The target is ferritin from Bacteroidales.

Target sequence: MLSKRVKEVLNAQINAEIWSAHFYLSMSLYFGGEGYRGFSRWMKKQYREDMTHAMQMMDYMIEQGDRVILQDITGIPTVFEDIVTTFEQALVHLVRITDAIDTLADVVEGENDKATRIFLDKYILGQVLAEARMNQILTQLKRMNQEIGVYMLDKELYEVCEIKR

Starting binder: MDLKELLADPDANVQVLGVDDQYVRDPETGERILAVHLIVLFDFPDGDVEVASSSVQLNEGEGREFRAALRSPDRDRRIAELLRRKLR

Here is the predicted structure of the unmutated complex.
């Protein structure tokens, strides 16, 4: 049985993951409209990962006998300027998600909820890998000074992130 | 209860749970603004807990203050103070 504080912060995190997923979806739609099918597909993969995280946390709360309350999704950015700044926005967002997960873990520790703290390990470690991937992409984009390099990276991400399901 | 109402309670302890902050252009003025989405936890002396979220648009000066607060060891207090001024 979750404490009221753990219940409230975990429910908030579920909604944050859903919001994050839709932010990635918005970026995916921007890239798709600009003709960057690889970047579009890569962002859609991020959408699916965040939705998976939200559903896992929903399942965890339900297993603990708690109700999950969904909130409105508001304030999603829909206008983007270019490839590099969009990936920079994605990195800022990802760093903020890491901070939110770290805060959630601190709250859970403060409540002495060992089971929930262990449950969070995979999300904490997942953020390390996610930030590394995003930084790698952004570094490659910034080193490329011509359209040919951008098309090569776009094609690479399209092939790596091909959705089979 | 919304974020403005919860911030008005002087006895609540404030903790920022999550932030998304993106610079965008105001479509009417063309000014650079910081679009902020916040999730905030409020602890009350009676042991009650409330969580609220909100979207706020900050002008360039307010945005600099906000981002400085994010890097500060007293982040949550500074953000709460900024929001109280903004949402009055």
């Amino acid at each position: 049985m979750l404490s009221k504080r753990v219940k409230e912060v975990l429910n908030a995190q579920i909604n944050a993951e859903i919001w994050s997923a839709h932010f990635y979806l918005s970026m995916s739609l921007y890239f798709g409209g600009e003709g960057y099918r690889g970047f579009s597909r890569w962002m859609k993969k991020q959408y699916r990962e965040d939705m998976t995280h939200a559903m896992q946390m929903m399942d965890y709360m339900i297993e603990q006998g708690d109700r999950v309350i969904l909130q409105d999704i508001t304030g999603i950015p829909t206008v983007f300027e270019d490839i590099v700044t969009t990936f920079e926005q994605a990195l800022v967002h990802l760093v903020r998600i890491t901070d939110a997960i770290d805060t959630l873990a601190d709250v859970v520790e403060g409540e002495n909820d060992k089971a929930t703290r262990i449950f969070l390990d995979k999300y904490i470690l997942g953020q390390v890998l996610a930030e590394a991937r995003m930084n790698q992409i952004l570094t490659q984009l910034k080193r490329m000074n011509q359209e040919i390099g951008v098309y090569m990276l776009d094609k690479e991400l399209y092939e790596v992130c091909e959705i089979k399901r | 209860m919304d974020l403005k109402e919860l911030l008005a309670d002087p006895d609540a302890n404030v903790q920022v749970l999550g932030v998304d902050d993106q610079y965008v252009r105001d479509p009417e003025t063309g000014e650079r603004i910081l679009a902020v989405h916040l999730i905030v936890l409020f602890d009350f002396p009676d042991g009650d807990v409330e969580v609220a979220s909100s979207s706020v648009q900050l002008n360039e000066g307010e945005g600099r203050e906000f981002r400085a607060a994010l890097r500060s060891p007293d982040r949550d207090r500074r953000i709460a103070e900024l929001l109280r001024r903004k949402l009055r």

Every statement about binding here comes from a computed assessment of a predicted structure, and nothing was measured.

Q: What does Q15→Y, in the binder's first strand, do to the starting design?

A: Predicted affinity falls steeply. The glutamine only grazes target T103 and V107, and with tyrosine the binder cannot be placed reliably. The ring may be too bulky beside this target helix. The starting binder remains the working design.

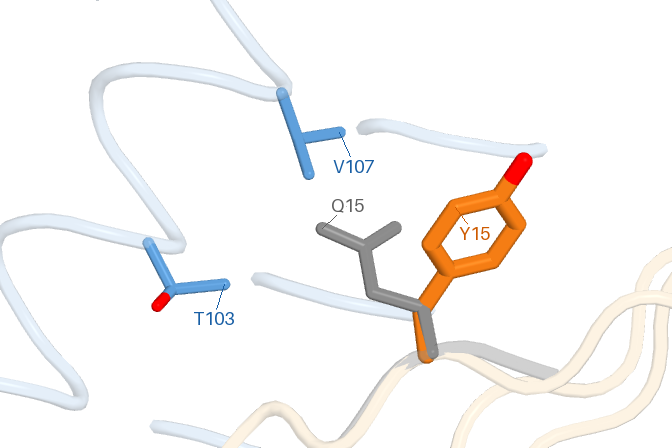
Q15→Y laid onto the earlier pose near target T103 and V107, with the old side chain gray, the new one orange and target residues blue. Each close-up shows one of several predicted models, with close polar atoms joined by dashes; some don't hold up in repeat predictions, and the text doesn't count them.

Q: How does Q22→S, farther along that strand, fare?

A: It is expected to hurt badly and is dropped. Binder Q22 rests against target F23 and Q89 and hydrogen-bonds to both the side chain and backbone of Q89. The mutant yields no dependable model of the complex, perhaps because serine is too short to fill this space.

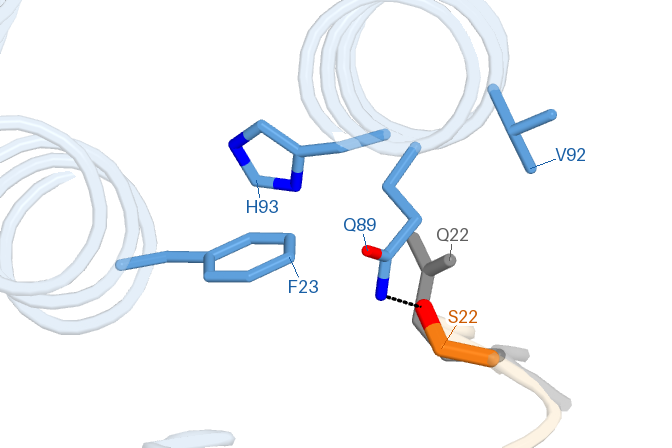
Q22→S with target F23, Q89, V92 and H93.

Q: What about Y23→P, at the next binder position?

A: Predicted affinity rises, and this mutant becomes the working design. Tyrosine and proline both just brush target Q89, while binder V51 gains a contact with target A12. Proline may favor a useful backbone shape, though the local contacts do not explain the gain.

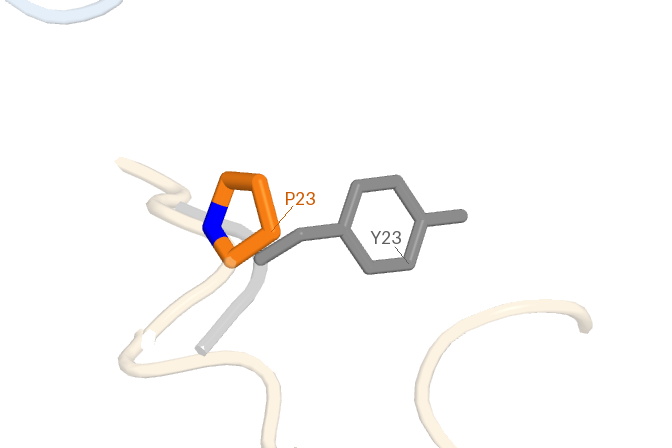
Y23→P, with no target residue near enough to be drawn.

Q: What follows from D21→V in the first strand?

A: A large fall in predicted affinity follows, so D21 stays. The aspartate forms a salt bridge with target R96, whereas the mutant has no trustworthy placement. Valine cannot pair with that positive charge, which is a likely cause.

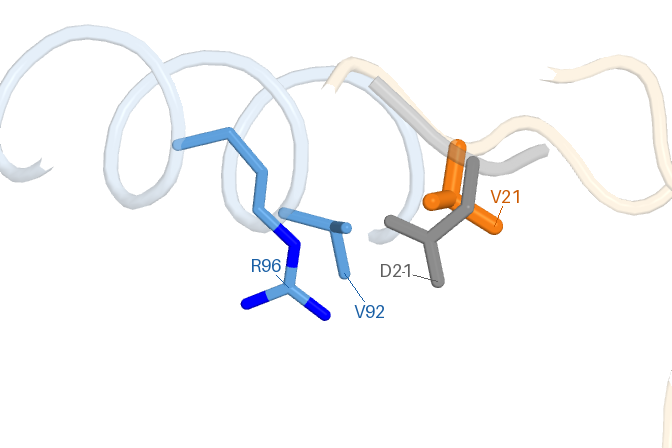
D21→V laid onto the earlier pose, with target V92 and R96.

Q: How does L70→R, in the binder's second helix, compare?

A: This mutation is expected to hurt greatly and is set aside. The leucine lies at the fringe of target R96, and the mutant's position on the target is uncertain. Two nearby arginines may repel each other.

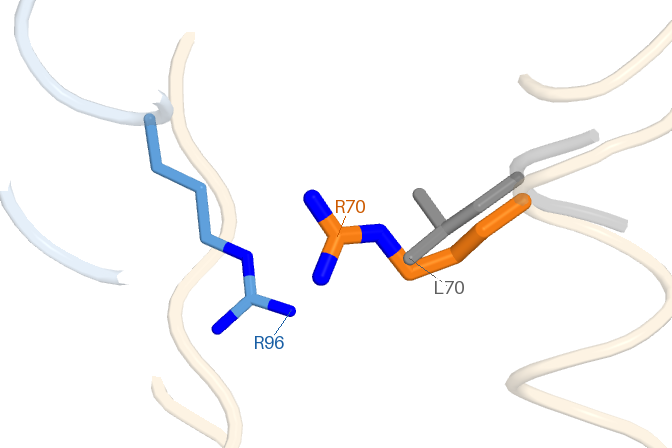
L70→R beside target R96.

Q: What is the effect of V24→T in the first strand?

A: Predicted affinity rises sharply, and T24 joins the working design. Valine only skims target P77 and Q89. Threonine, similar in size but polar, settles against P77 and hydrogen-bonds to the backbone of target V79. Binder P23 also gains a backbone hydrogen bond to target Q89, and binder R25 now meets V79, suggesting that the whole segment sits more snugly along this target loop.

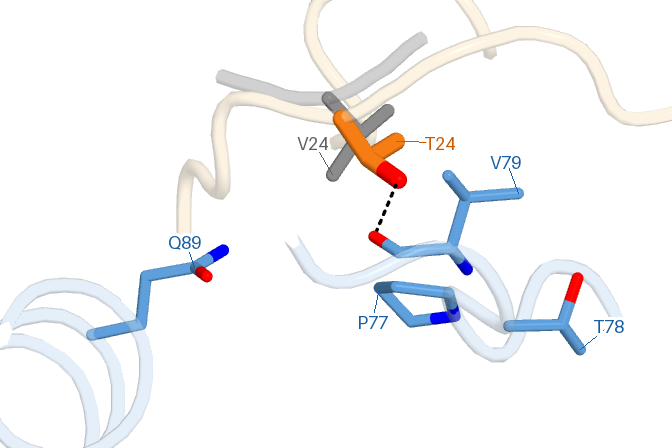
V24→T with target P77, T78, V79 and Q89.

Q: What happens with D20→A, also in the first strand?

A: It is expected to hurt severely, and D20 is kept. The aspartate lies against target W19 and H93 and hydrogen-bonds to the histidine. With alanine, no convincing complex emerges, plausibly because a methyl group offers less contact and cannot make that bond.

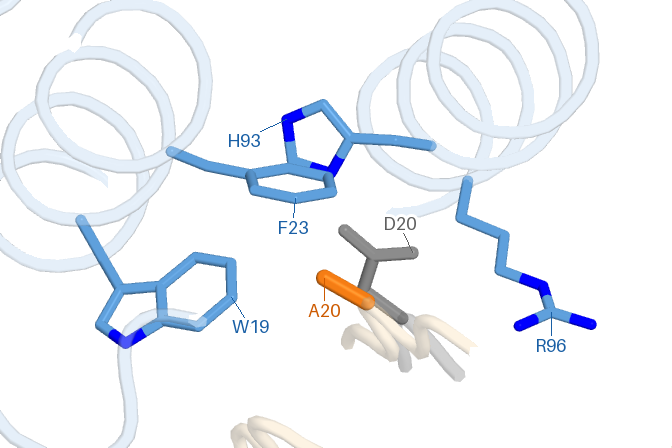
D20→A with target W19, F23, H93 and R96.

Q: In the binder's second strand, what does L41→Y do?

A: Predicted affinity falls a long way, so leucine stays. It makes only glancing contact with target R5 and V9, while tyrosine presses on both and hydrogen-bonds to R5. The added contacts do not explain the loss, although the ring might crowd the target helix.

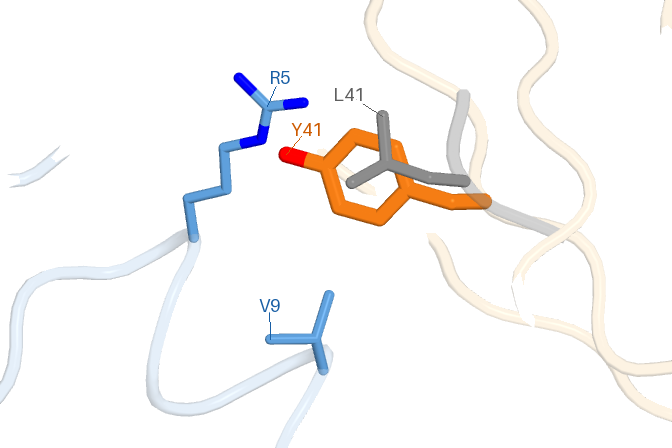
L41→Y with target R5 and V9.

Q: How does the first strand respond to L17→P?

A: The mutation is expected to hurt heavily and is discarded. Leucine sits against target V9 and T103, but the proline mutant cannot be positioned with confidence. Proline has less reach and lacks a backbone amide hydrogen, so it may disturb both the packing and the strand.

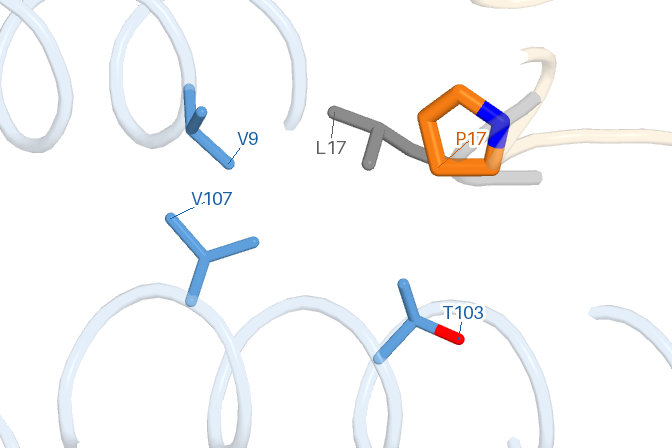
L17→P laid onto the earlier pose, with target V9, T103 and V107.

Q: Where does the binder mutant L41→I stand?

A: Predicted affinity falls, leaving the working design as it is. Isoleucine meets target V9 more firmly than leucine does, and binder L17 gains a contact with target L104. These contacts leave the decline unexplained, though branching close to the backbone may fit poorly here.

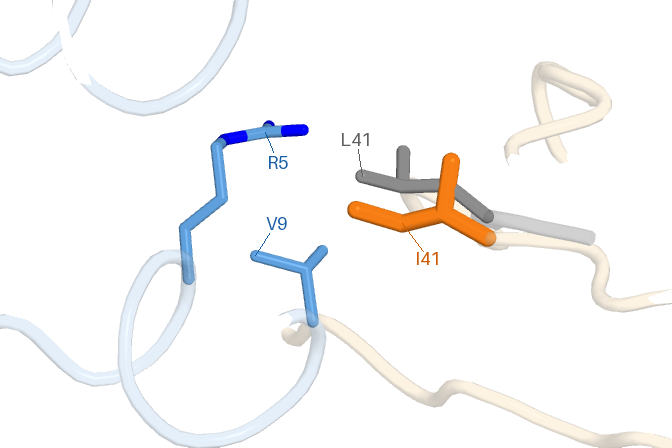
L41→I with target R5 and V9.

Q: What comes of Q22→L in the binder?

A: Predicted affinity holds about level, and Q22 is retained. Leucine gives up the hydrogen bonds to target Q89, keeps contact with target F23 and adds W19 and P77. Taken with the serine mutant, this suggests that filling the site matters and that hydrophobic packing can replace the polar bonds.

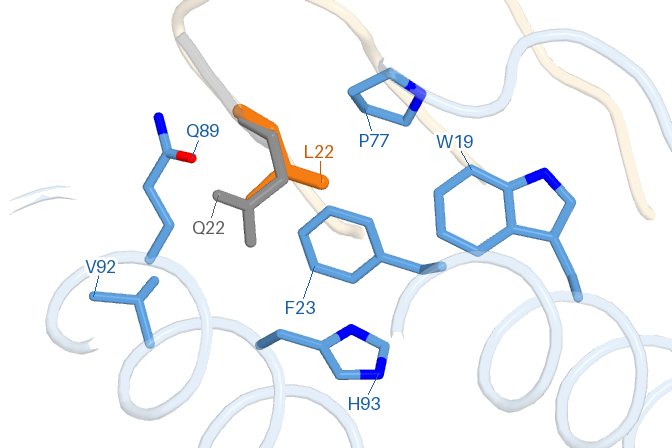
Q22→L among target residues including W19, F23, P77 and Q89.

Q: And L17→V in the first strand?

A: This one is expected to hurt and is not adopted. Valine keeps the contact with target T103 but loses V9, and binder I39 parts from target A16. The shorter side chain probably fills the space between the target helices less well.

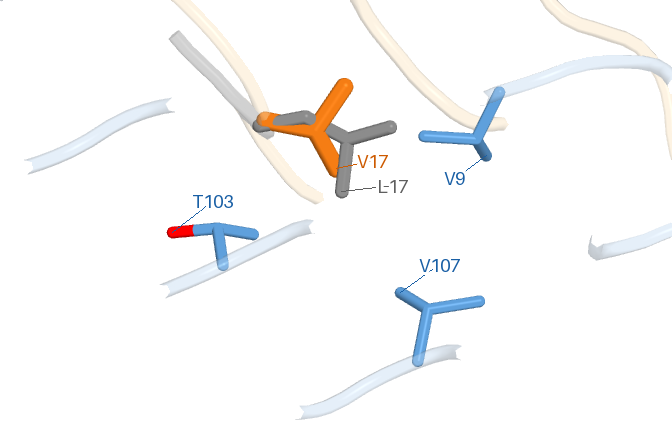
L17→V with target V9, T103 and V107.

Q: What does A52→V do in the binder's third strand?

A: It is expected to help and is carried forward. Alanine has no consistent target contact, and valine only just reaches target A12. Binder V51 gains a backbone hydrogen bond to target E8, while binder S53 loses its hydrogen bond to target Q71. Valine favors strand geometry, so the benefit may be indirect.

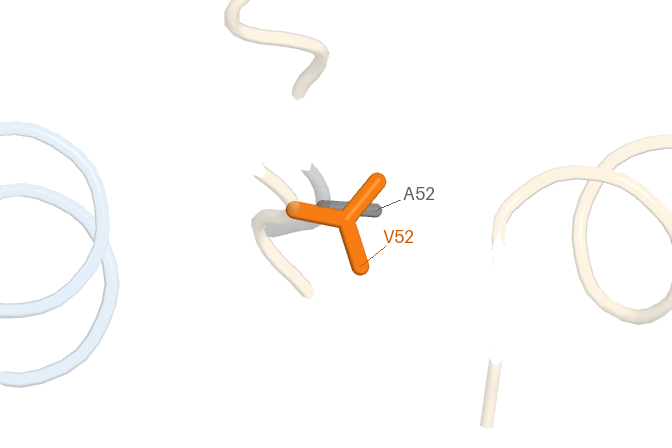
A52→V, with no target residue close enough to be shown.

Q: How about V51→A, its neighbor in the binder?

A: Predicted affinity rises, and the working design takes on A51. Alanine preserves the backbone hydrogen bond to target E8 and the packing against E8 and V9, but loses target A12. Binder L41 now rests on target V9, and binder S53 on target N15. A smaller side chain may let the sheet settle closer to the helix.

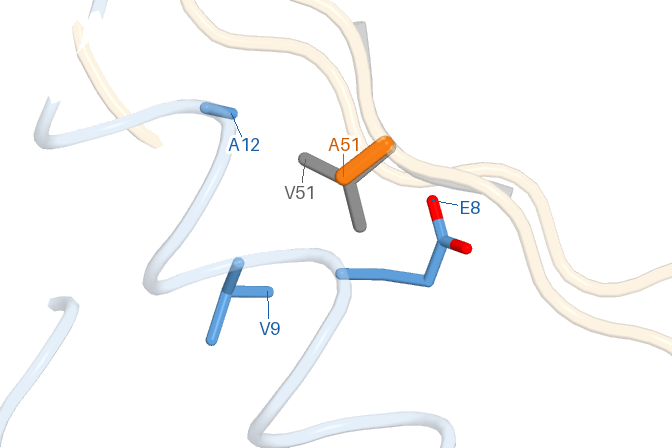
V51→A with target E8, V9 and A12.

Q: What is the result of T24→R in the first strand?

A: Predicted affinity falls, so T24 stays. Arginine keeps the contact with target P77 and the hydrogen bond to the V79 backbone, and binder S53 gains target A16. However, binder Q22 and P23 each lose a hydrogen bond to target Q89, and binder R25 leaves V79. The long side chain seems to unsettle its neighbors.

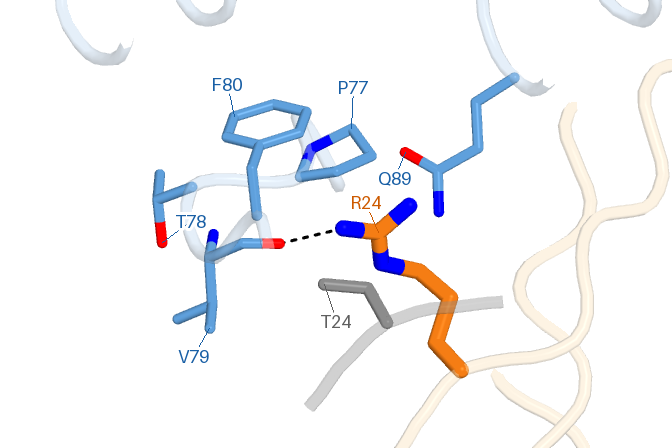
T24→R with target P77, T78, V79, F80 and Q89.

Q: How does the binder fare with L41→A?

A: Little change in affinity is predicted, and L41 remains. Alanine gives up leucine's contacts with target R5 and V9, while binder S53 picks up target A16. Packing at position 41 thus appears dispensable, even though tyrosine and isoleucine carry a cost.

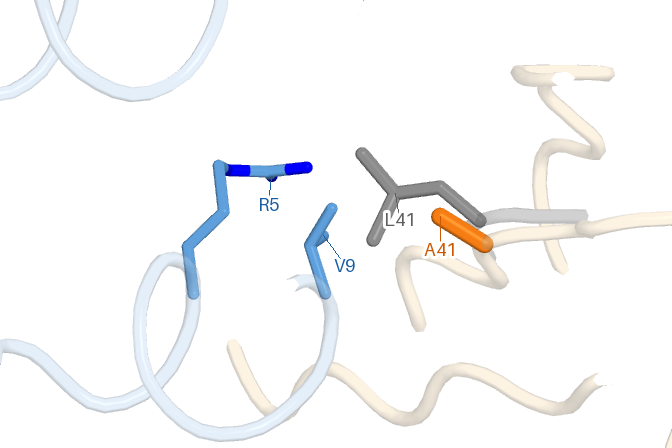
L41→A with target R5 and V9.

Q: What does L17→I do in the first strand?

A: It is expected to make little difference, so leucine is kept. Like valine, isoleucine holds on to target T103 and loses V9. The V9 contact alone therefore cannot account for the valine result, and side-chain volume may matter more.

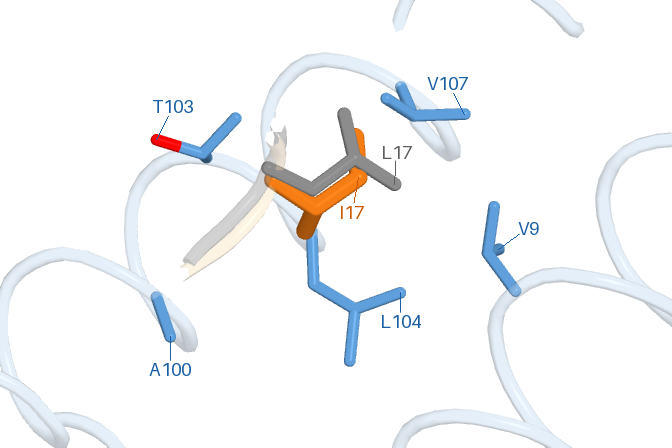
L17→I with target V9, A100, T103, L104 and V107.

Q: What about R25→G in the same strand?

A: Predicted affinity is essentially unchanged, and R25 stays. Arginine leans on target V79, which glycine scarcely reaches, so this contact seems to contribute little.

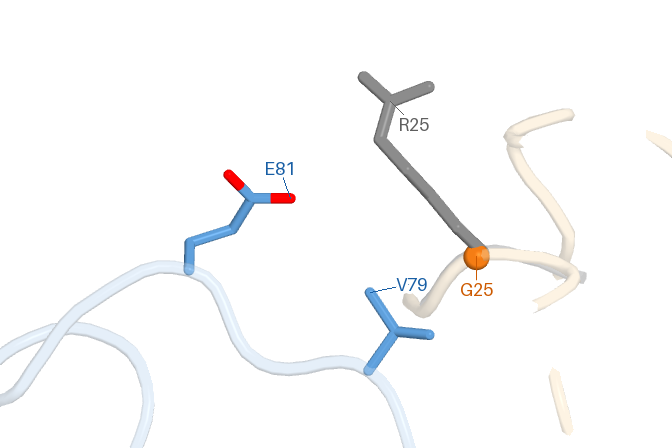
R25→G with target V79 and E81.

The best design overall carries Y23→P + V24→T + V51→A + A52→V. Its interface is modelled with confidence, and its predicted affinity is far above that of the starting binder.

Final binder: MDLKELLADPDANVQVLGVDDQPTRDPETGERILAVHLIVLFDFPDGDVEAVSSSVQLNEGEGREFRAALRSPDRDRRIAELLRRKLR

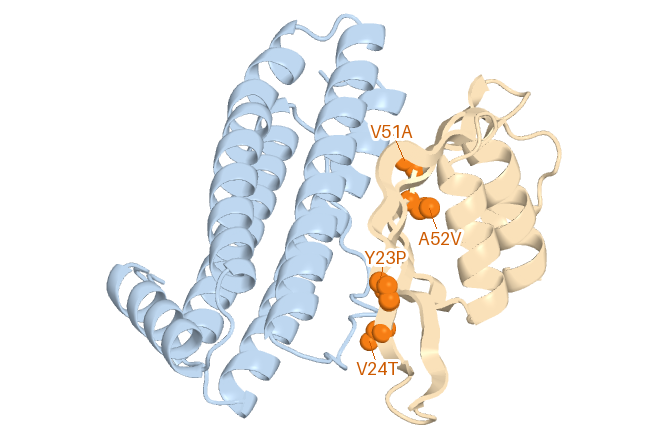
The final complex, with the target pale blue, the binder pale orange and side chains that differ from the start as orange spheres.

Against this target, the predictions favor a binder anchored by its first strand. Binder D20 hydrogen-bonds to target H93, and binder D21 pairs with target R96. Position 17 does best with a hydrophobic side chain the size of leucine or isoleucine, and position 22 with glutamine or leucine, long enough to reach target F23. Proline at 23 and a compact, polar threonine at 24 suit the patch formed by target P77, V79 and Q89. In the third strand, alanine is favored at 51, facing target E8 and V9, with valine at 52. Binder D43 and D48 form modelled salt bridges with target R5 and K4, respectively, though no mutant tests them.

The predictions disfavor replacing binder D20 or D21 with a small nonpolar residue, and placing arginine at 24 or at 70, near target R96. They also weigh against serine at 22, valine or proline at 17, tyrosine at 15, and tyrosine or isoleucine at 41, where added contacts come with lower predicted affinity.